Biochemist: The target is an ABC transporter domain-containing protein from Fusobacteriia, possibly just one domain of it.

Target sequence: MLKFKNITTNEKKPYLNNLNLNISNGGFVLLNYKSKLEKNKMIDLICQLDTPKSGGIIIGGKNLSKFDCCSKIIHKRIGICFEDFKLIQTKDVLANIIFPLEIHTKLSLQKLIEIGEKQLKMFGLLDKKNNSLTTLNLEEKQRLNIARSMVLNPELIILDNPEIHLKAEKIEGLMKYLQDLNNKGKTIVIFTNNKKIENMIDCDKYILEKGAISNV

Starting minibinder: MNKKKIKEVAEKLAELYGLEENAEWIKKFFVEDPNVFYVITSGGPADPEKLAEIVKEFKKAKQ

The two are predicted to dock like this:
């Protein structure tokens, strides 16, 4: 599902240096990391926000190492839960949830709202659908962040420290939900250094250190 | 991501989607609300007509 093939990045001292990682379809992977710069570079590359100096990234069998005009027919749906949320400040709660559907599908407005409200209900945010983001606390923003990352029903789900700001019972609920998605064939990647999460799931574990990946 | 990198990627996206005429407005849009940029680029292929519509709404709101 996700491959990094000999990735070296463009910095004077590369953040990633001959990095290799292969995550199979239906994999459940936990990535520890020593440097936020290295972790963020991996996410930027997955999002096609940067290009490597050398090597390639493959998602769903498609190479993403460059922009090309035909890419819209070859990409798998990807859901990303960003550590710093990246919620859209000019949109309310409902608008933030439906925006990925709006830009990446041709669904009617009625269907967008239907799906968005269902997603908010699942994450306990339906009563806040018309609220401005400024009225949300960090825990509520994190739940909205997670809910948005899954609204497209993606085949690959990447979660960057999704447990931060959540209470222990909510973390347990999240891990059970991710396990259920993985049992249904979804590929899941969690960037975290939280030992409690490592003990909640049976998954493949890796360490991102000195610009490369090693097994635990 | 810094403003220069956002503008570079915005220009590449405009070229990819055939929206070169709107490239300066797409750059302004992404610089003013970088989180829109991240959401658009992370979900896979965007609809060019929908992206153009969203940029048009941004342009109208700035007038």
């Amino acid at each position: 599902m996700l491959k990094f093939k000999n990735i070296t990045t463009n910095e004077k001292k590369p953040y990633l240096n001959n990095l290799n990682l292969n995550i199979s379809n239906g994999g459940f992977v936990l990535l520890n990391y020593k440097s936020k710069l290295e972790k963020n570079k991996m996410i930027d590359l997955i999002c096609q926000l940067d290009t490597p100096k050398s090597g390639g990234i493959i998602i769903g069998g498609k190479n993403l190492s460059k922009f090309d005009c035909c890419s819209k027919i070859i990409h798998k749906r990807i859901g990303i839960c960003f550590e710093d949320f990246k919620l859209i400040q000019t949109k309310d709660v409902l608008a933030n949830i439906i925006f990925p559907l709006e830009i990446h599908t041709k669904l009617s407005l009625q269907k967008l709202i239907e799906i968005g409200e269902k997603q908010l209900k699942m994450f306990g945010l339906l009563d806040k659908k018309n609220n401005s983001l400024t009225t949300l606390n960090l825990e509520e923003k994190q739940r909205l962040n997670i809910a948005r990352s899954m609204v497209l029903n993606p085949e690959l789900i990447i979660l960057d420290n999704p447990e931060i700001h959540l209470k222990a019972e909510k973390i347990e609920g999240l891990m059970k939900y991710l396990q259920d998605l993985n049992n249904k064939g979804k590929t899941i990647v969690i960037f975290t250094n939280n030992k409690k999460i490592e003990n909640m799931i049976d998954c493949d574990k890796y360490i991102l250190e000195k610009g490369a990946i090693s097994n635990v | 991501m810094n403003k220069k990198k956002i503008k570079e990627v915005a220009e590449k996206l405009a070229e990819l989607y055939g929206l070169e005429e709107n490239a300066e407005w797409i750059k302004k849009f992404f610089v003013e609300d970088p989180n829109v940029f991240y959401v658009i680029t992370s979900g896979g292929p965007a609809d060019p007509e929908k992206l153009a519509e969203i940029v048009k709404e941004f342009k109208k709101a700035k007038q």

Structural biologist: All structures and binding outcomes here are predictions, with no measured affinities behind them.

Biochemist: What does p.Asn22His/p.Phe30Leu/p.Gly43Ala/p.Pro45Thr do to the binder?

Structural biologist: Asn22 and Phe30 make no lasting target contact, Gly43 grazes the target, and Pro45 rests against target Lys72 and His75 while its backbone hydrogen-bonds to target His104. The variant comes out level in the prediction and is not kept. Ala43 packs against target His104, but Thr45 loses the proline's contacts, so gains and losses may cancel.

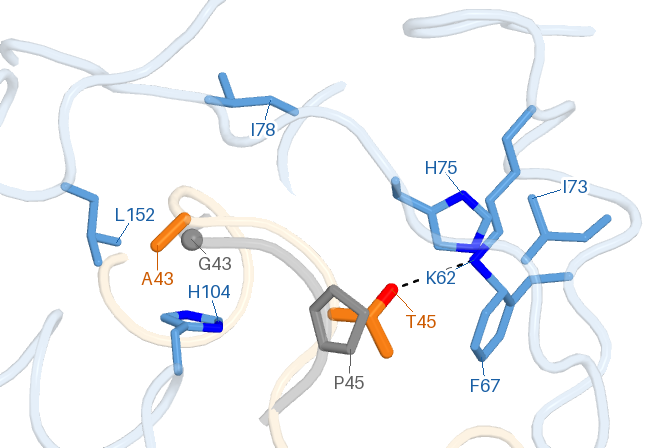
Binder replacements p.Pro45Thr/p.Gly43Ala near target Lys62, His75 and His104, with old side chains gray, new ones orange and target residues blue. Each close-up shows one of several predicted models, with close polar atoms joined by dashes; only those that persist from model to model count as bonds in the text.

Biochemist: And p.Gly43Ser/p.Pro45Leu, at the same two loop positions?

Structural biologist: The calculation again has no preference, and the starting design stays. Ser43 meets target His104, while Leu45 keeps the backbone hydrogen bond and packs against target Ser71, apparently an even exchange.

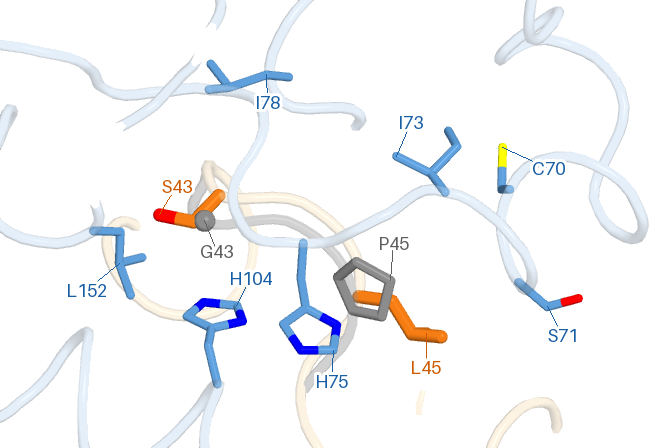
Binder replacements p.Pro45Leu/p.Gly43Ser near target Ser71, His75 and His104.

Biochemist: What about p.Asn22His alone?

Structural biologist: That loop asparagine has no stable partner on the target. The variant is more likely to bind, by the model, and becomes the best design so far. His22 has no stable partner either, so contacts don't explain the gain.

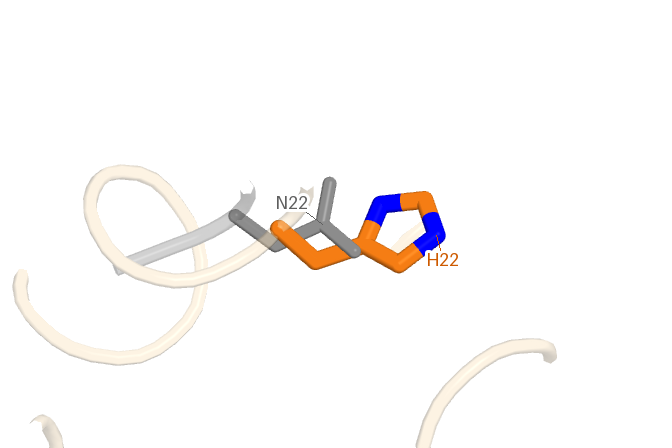
Binder replacement p.Asn22His, with no target residue close enough to draw.

Biochemist: How does p.Trp25Lys/p.Phe30Leu/p.Glu32Gln/p.Pro45Ile fare on top of that?

Structural biologist: The first three sit in helix 2, without firm target contacts; Pro45 now touches target Ile74 and still bonds to target His104. The variant comes out behind in the prediction and is dropped. Ile45 packs against target Lys72 and Ile74 but loses the hydrogen bond. Removing the bulky tryptophan might also loosen the binder's fold, though no replacement is isolated.

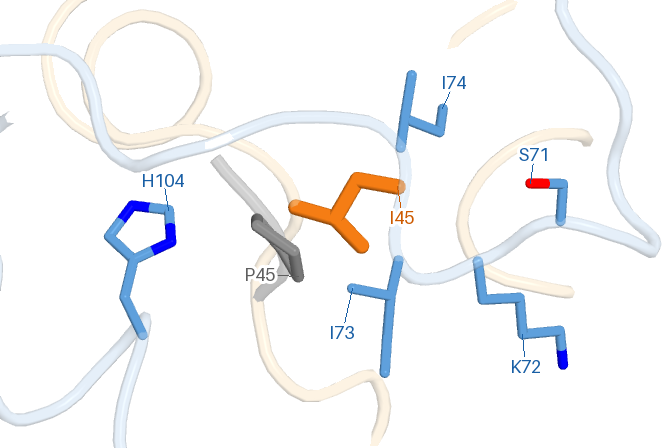
Binder replacement p.Pro45Ile near target Lys72, Ile74 and His104.

Biochemist: What happens with p.Asn35Gln?

Structural biologist: Asn35, in helix 3, lies against target Lys86 and Leu87 and hydrogen-bonds to the latter's backbone. The calculation disfavors the change and cannot place the binder reliably, so Asn35 stays. Glutamine offers the same amide one carbon farther out, which suggests that reach matters here.

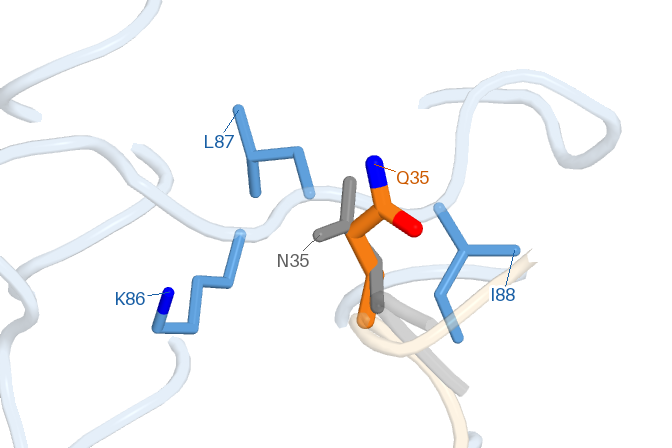
Binder replacement p.Asn35Gln near target Lys86, Leu87 and Ile88.

Biochemist: And p.Lys7Glu/p.Pro45Ile/p.Val55Tyr?

Structural biologist: Lys7 in helix 1 and Val55 in helix 4 hold no regular target contact, while Pro45 engages target Ile74 and His104. This variant is less likely to bind, by the model, and is set aside. With no dependable pose, contacts cannot identify a cause.

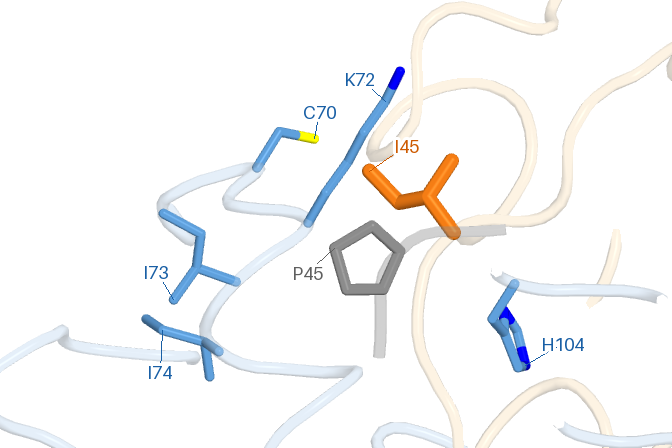
Binder replacement p.Pro45Ile near target Cys70, Ile74 and His104.

Biochemist: What does p.Leu13Ile/p.Tyr17Val/p.Asn35Val/p.Ile40Glu give?

Structural biologist: Leu13 and Tyr17, in helix 1, lack persistent target contacts. Asn35 bonds to target Leu87, and Ile40, also in helix 3, packs against target Phe99 and Ile103 with a backbone bond to target His104. The variant falls far behind in the prediction and is discarded, with no trustworthy pose. Valine cannot make asparagine's side-chain hydrogen bond, and glutamate brings charge to a greasy patch; either could contribute.

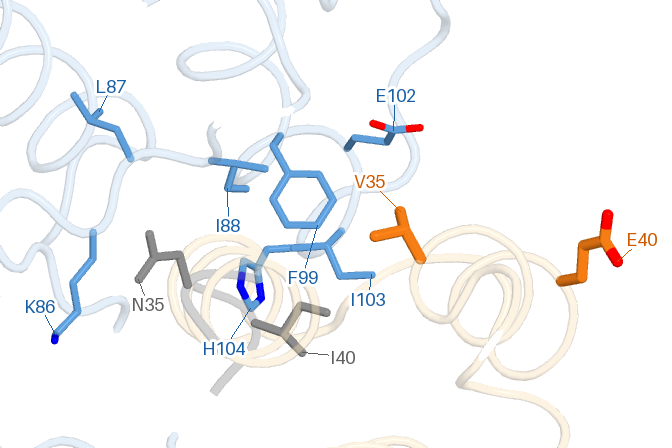
Binder replacements p.Ile40Glu/p.Asn35Val overlaid on the earlier design's pose, near target Leu87, Phe99 and Ile103.

Biochemist: How about p.Gly44Phe/p.Leu51Asn/p.Val55Tyr?

Structural biologist: Gly44, in the loop, makes a backbone hydrogen bond to target His104. In helix 4, Leu51 only brushes target Ile103, and Val55 has no regular partner. The calculation favors this variant, making it the best design so far. The binder shifts: Phe44 packs against target Arg77, His104 and Leu152, and its backbone bonds to target Gln48. Asn51 bonds to that glutamine's backbone, and Tyr55 covers target Leu49. The added aromatic packing and hydrogen bonds plausibly outweigh losses such as the salt bridge from binder Lys5 to target Asp50, but the three replacements share the credit.

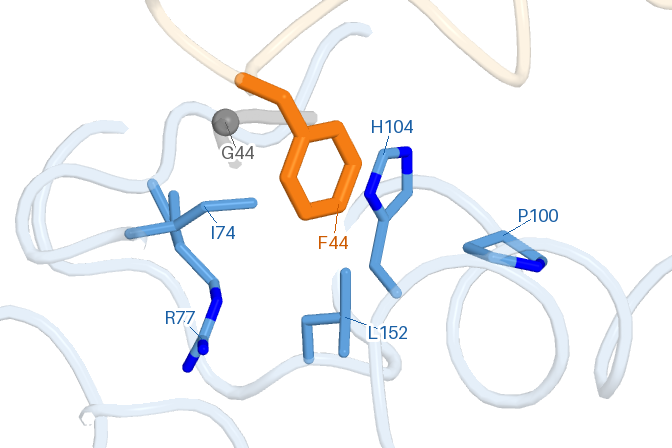
Binder replacement p.Gly44Phe near target Arg77, His104 and Leu152.

Biochemist: What follows from p.Phe44Ala/p.Tyr55Val?

Structural biologist: These remove the rings lying against target Arg77, His104 and Leu152 on one side and target Leu49 on the other. The variant is much less likely to bind, by the model, and both rings stay. No convincing pose emerges. Small side chains probably leave those surfaces uncovered, though the two effects cannot be separated.

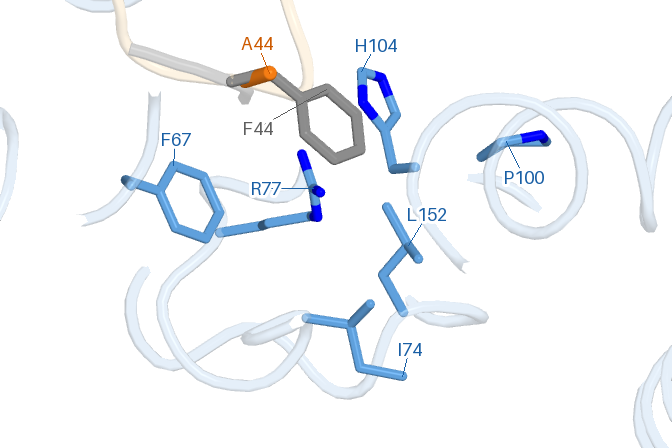
Binder replacement p.Phe44Ala near target Arg77, His104 and Leu152.

Biochemist: And p.Asp33Val/p.Ala52Gln/p.Tyr55Phe?

Structural biologist: Asp33, in a loop, touches target Ile88 and hydrogen-bonds to the backbone at target Gln89 and Thr90. Ala52, in helix 4, pairs backbones with target Gln48 and sits against target Asp50; Tyr55 covers target Leu49. The calculation strongly disfavors the variant, which is dropped without a reliable pose. Valine lacks aspartate's hydrogen-bond acceptors, and glutamine may crowd the close backbone approach. The lost tyrosine hydroxyl could matter too.

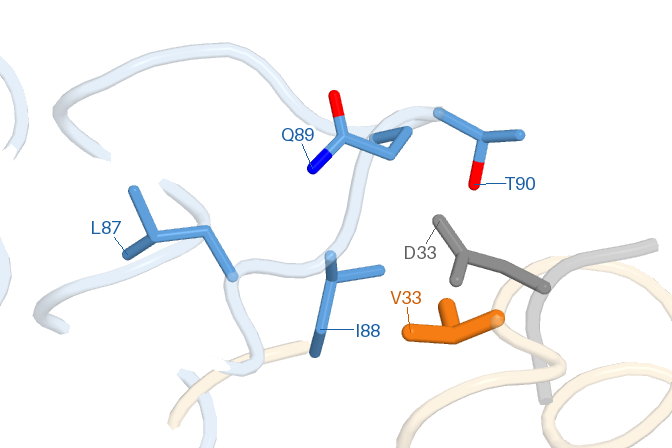
Binder replacement p.Asp33Val overlaid on the earlier design's pose, near target Ile88, Gln89 and Thr90.

Biochemist: What about p.Tyr17Trp/p.Ile40Pro/p.Phe44Arg/p.Tyr55Phe?

Structural biologist: Tyr17 skims target Gln48, Ile40 engages target Phe99 and His104, and the rings at 44 and 55 pack as before. This one lands far behind in the prediction and is not kept. Its placement is uncertain, but proline could distort helix 3, and arginine would put positive charge beside target Arg77.

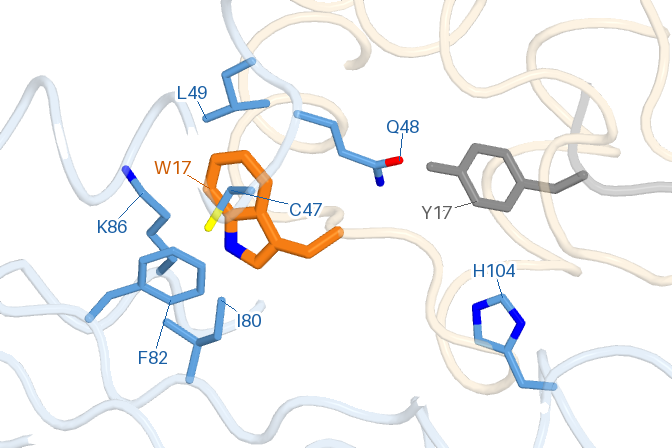
Binder replacement p.Tyr17Trp overlaid on the earlier design's pose, near target Gln48, Leu49 and His104.

Biochemist: How does p.Asp33Glu/p.Asn51Gln/p.Ala52Val/p.Lys56Thr do?

Structural biologist: Asp33 bonds to the backbone at target Gln89 and Thr90, Asn51 and Ala52 hold target Gln48, and Lys56 just reaches target Asp50. By the model, the variant is far less likely to bind, so it is discarded. There is no credible pose to inspect. Lengthening two polar side chains and enlarging the alanine may spoil closely spaced hydrogen bonds, echoing p.Asn35Gln.

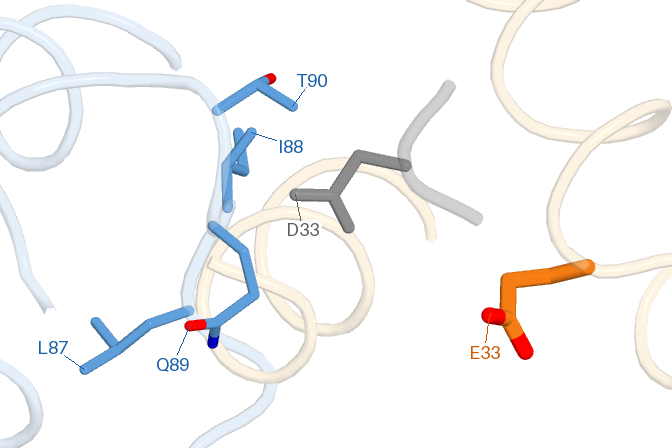
Binder replacement p.Asp33Glu overlaid on the earlier design's pose, near target Ile88, Gln89 and Thr90.

Biochemist: And p.Glu32Gln by itself?

Structural biologist: Glu32 makes only glancing contact with target Thr90. The prediction is essentially unchanged, and glutamate stays. Gln32 is just as peripheral, so the charge seems unimportant, although binder Phe44 loses its bond to target Gln48.

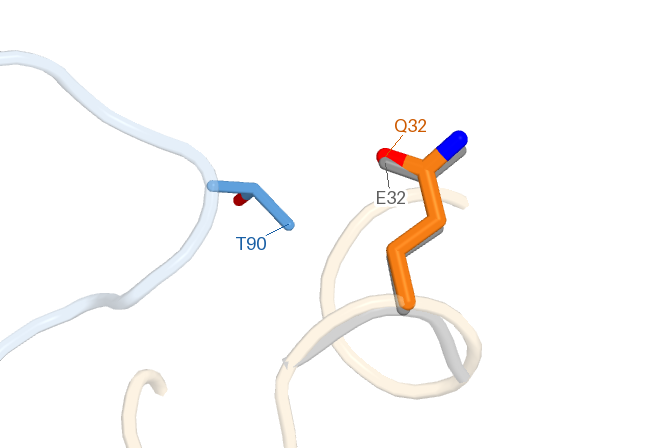
Binder replacement p.Glu32Gln near target Thr90.

Biochemist: What does p.Leu19Ile/p.Gly43Ala/p.Pro45Ile/p.Glu49Lys do?

Structural biologist: Leu19, in a loop, packs against target Ile103, and Gly43 pairs backbones with target Ile78. Pro45 now only skirts target Gln48, Ile74 and Lys76, as Glu49 in helix 4 does target Thr51. The variant comes out ahead in the prediction and is the best design so far. Ile45 nestles among target Gln48, Leu64, Phe67 and Ile78, while the other three keep their predecessors' contacts. Elsewhere, binder Glu21 forms a salt bridge with target Lys106, and binder Trp25 and Ile26 reach target Glu102 and Ile103, respectively. Isoleucine at 45 appeared in two disfavored variants before the shift, so its benefit, if any, may depend on the new pose offering a hydrophobic pocket.

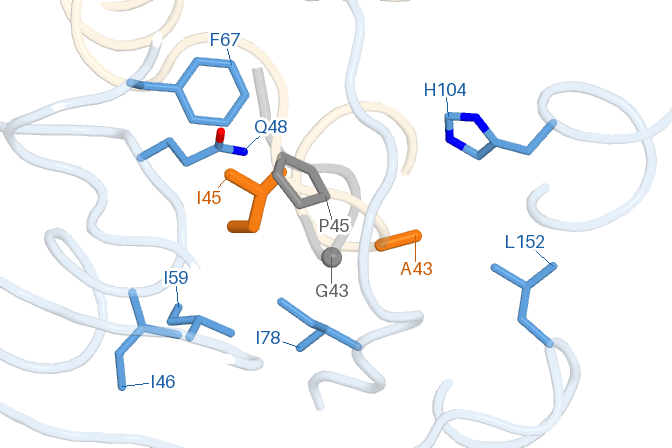
Binder replacements p.Pro45Ile/p.Gly43Ala near target Gln48, Phe67 and Ile78.

Biochemist: What about p.Phe29Glu/p.Phe30Leu?

Structural biologist: In helix 2, Phe29 leans on target Lys91, and Phe30 has no lasting target contact. Favored by the calculation, this becomes the best design so far. Glu29 forms a salt bridge with target Lys91, while Leu30 stays out of the interface and binder Asp33 loses some contacts, including its bond to target Thr90. An acid probably suits the lysine better than a ring does, though it is not tested alone.

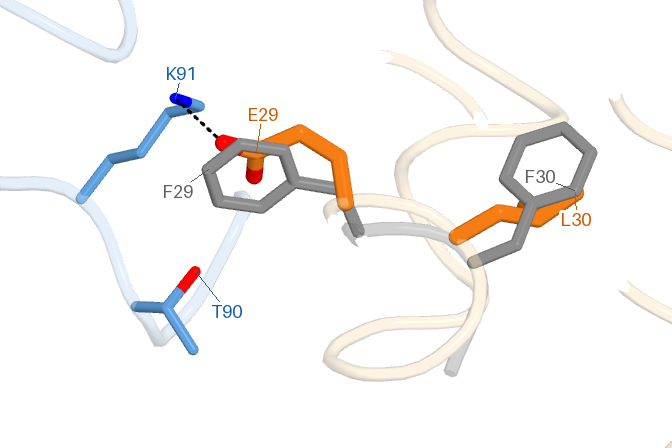
Binder replacements p.Phe29Glu/p.Phe30Leu near target Thr90 and Lys91.

Biochemist: And p.Asp47Pro?

Structural biologist: Asp47, in the loop before helix 4, rests against target Phe67. The variant is about as likely to bind, by the model, and aspartate stays. Pro47 keeps that contact and adds target Ser71, but binder Tyr17, Thr41 and Phe44 lose hydrogen bonds to target Gln48, perhaps offsetting the extra packing.

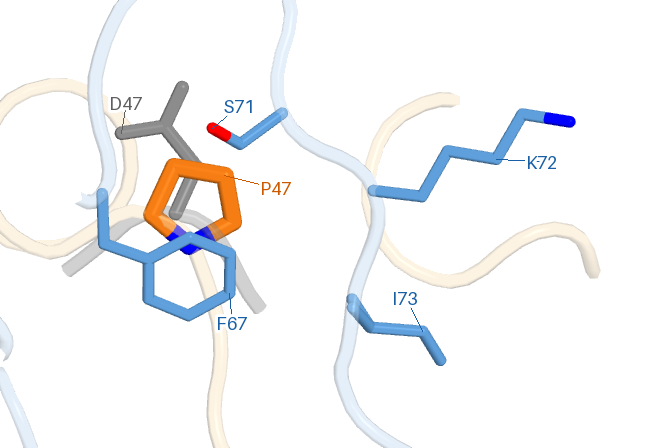
Binder replacement p.Asp47Pro near target Phe67 and Ser71.

Biochemist: Which design is best overall?

Structural biologist: The one carrying p.Leu19Ile/p.Asn22His/p.Phe29Glu/p.Phe30Leu/p.Gly43Ala/p.Gly44Phe/p.Pro45Ile/p.Glu49Lys/p.Leu51Asn/p.Val55Tyr. It comes out far ahead of the start in the prediction, with a confidently modelled interface.

Its sequence: MNKKKIKEVAEKLAELYGIEEHAEWIKKELVEDPNVFYVITSAFIADPKKNAEIYKEFKKAKQ

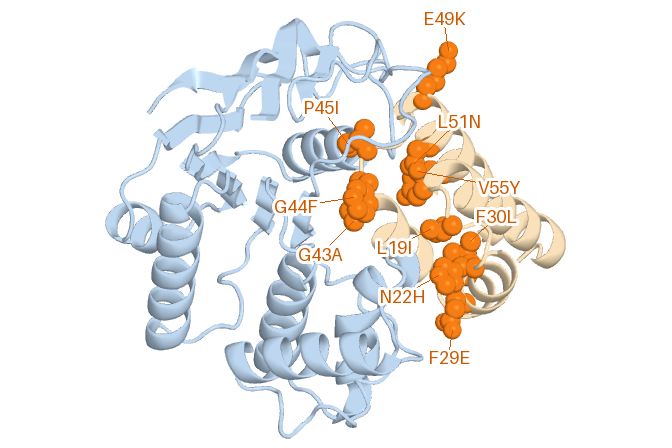
The whole final complex, with the target pale blue, the binder pale orange and side chains that differ from the start as orange spheres.

Biochemist: So what does this target want from a binder?

Structural biologist: The predictions favor hydrophobic packing flanked by short polar side chains. Binder Trp25, Val36, Val39 and Ile40 cover the patch formed by target Ile88, Phe99, Pro100 and Ile103. An aromatic ring at binder position 44 suits target Arg77 and His104, isoleucine at 45 fits against target Leu64 and Ile78, and tyrosines at 38 and 55 cover target Leu49.

Around these, binder Asp33 and Asn35 bond to the backbone of target Gln89 and Leu87, and an acid at 29 pairs with target Lys91. Target Gln48 is a hydrogen-bonding hub for binder Tyr17, Asn51 and nearby backbone groups.

The predictions argue against lengthening Asn35. Less certainly, since these replacements came in groups, they argue against lengthening Asp33 or Asn51, enlarging Ala52, putting charge or proline at 40, and giving up Phe44 or Tyr55.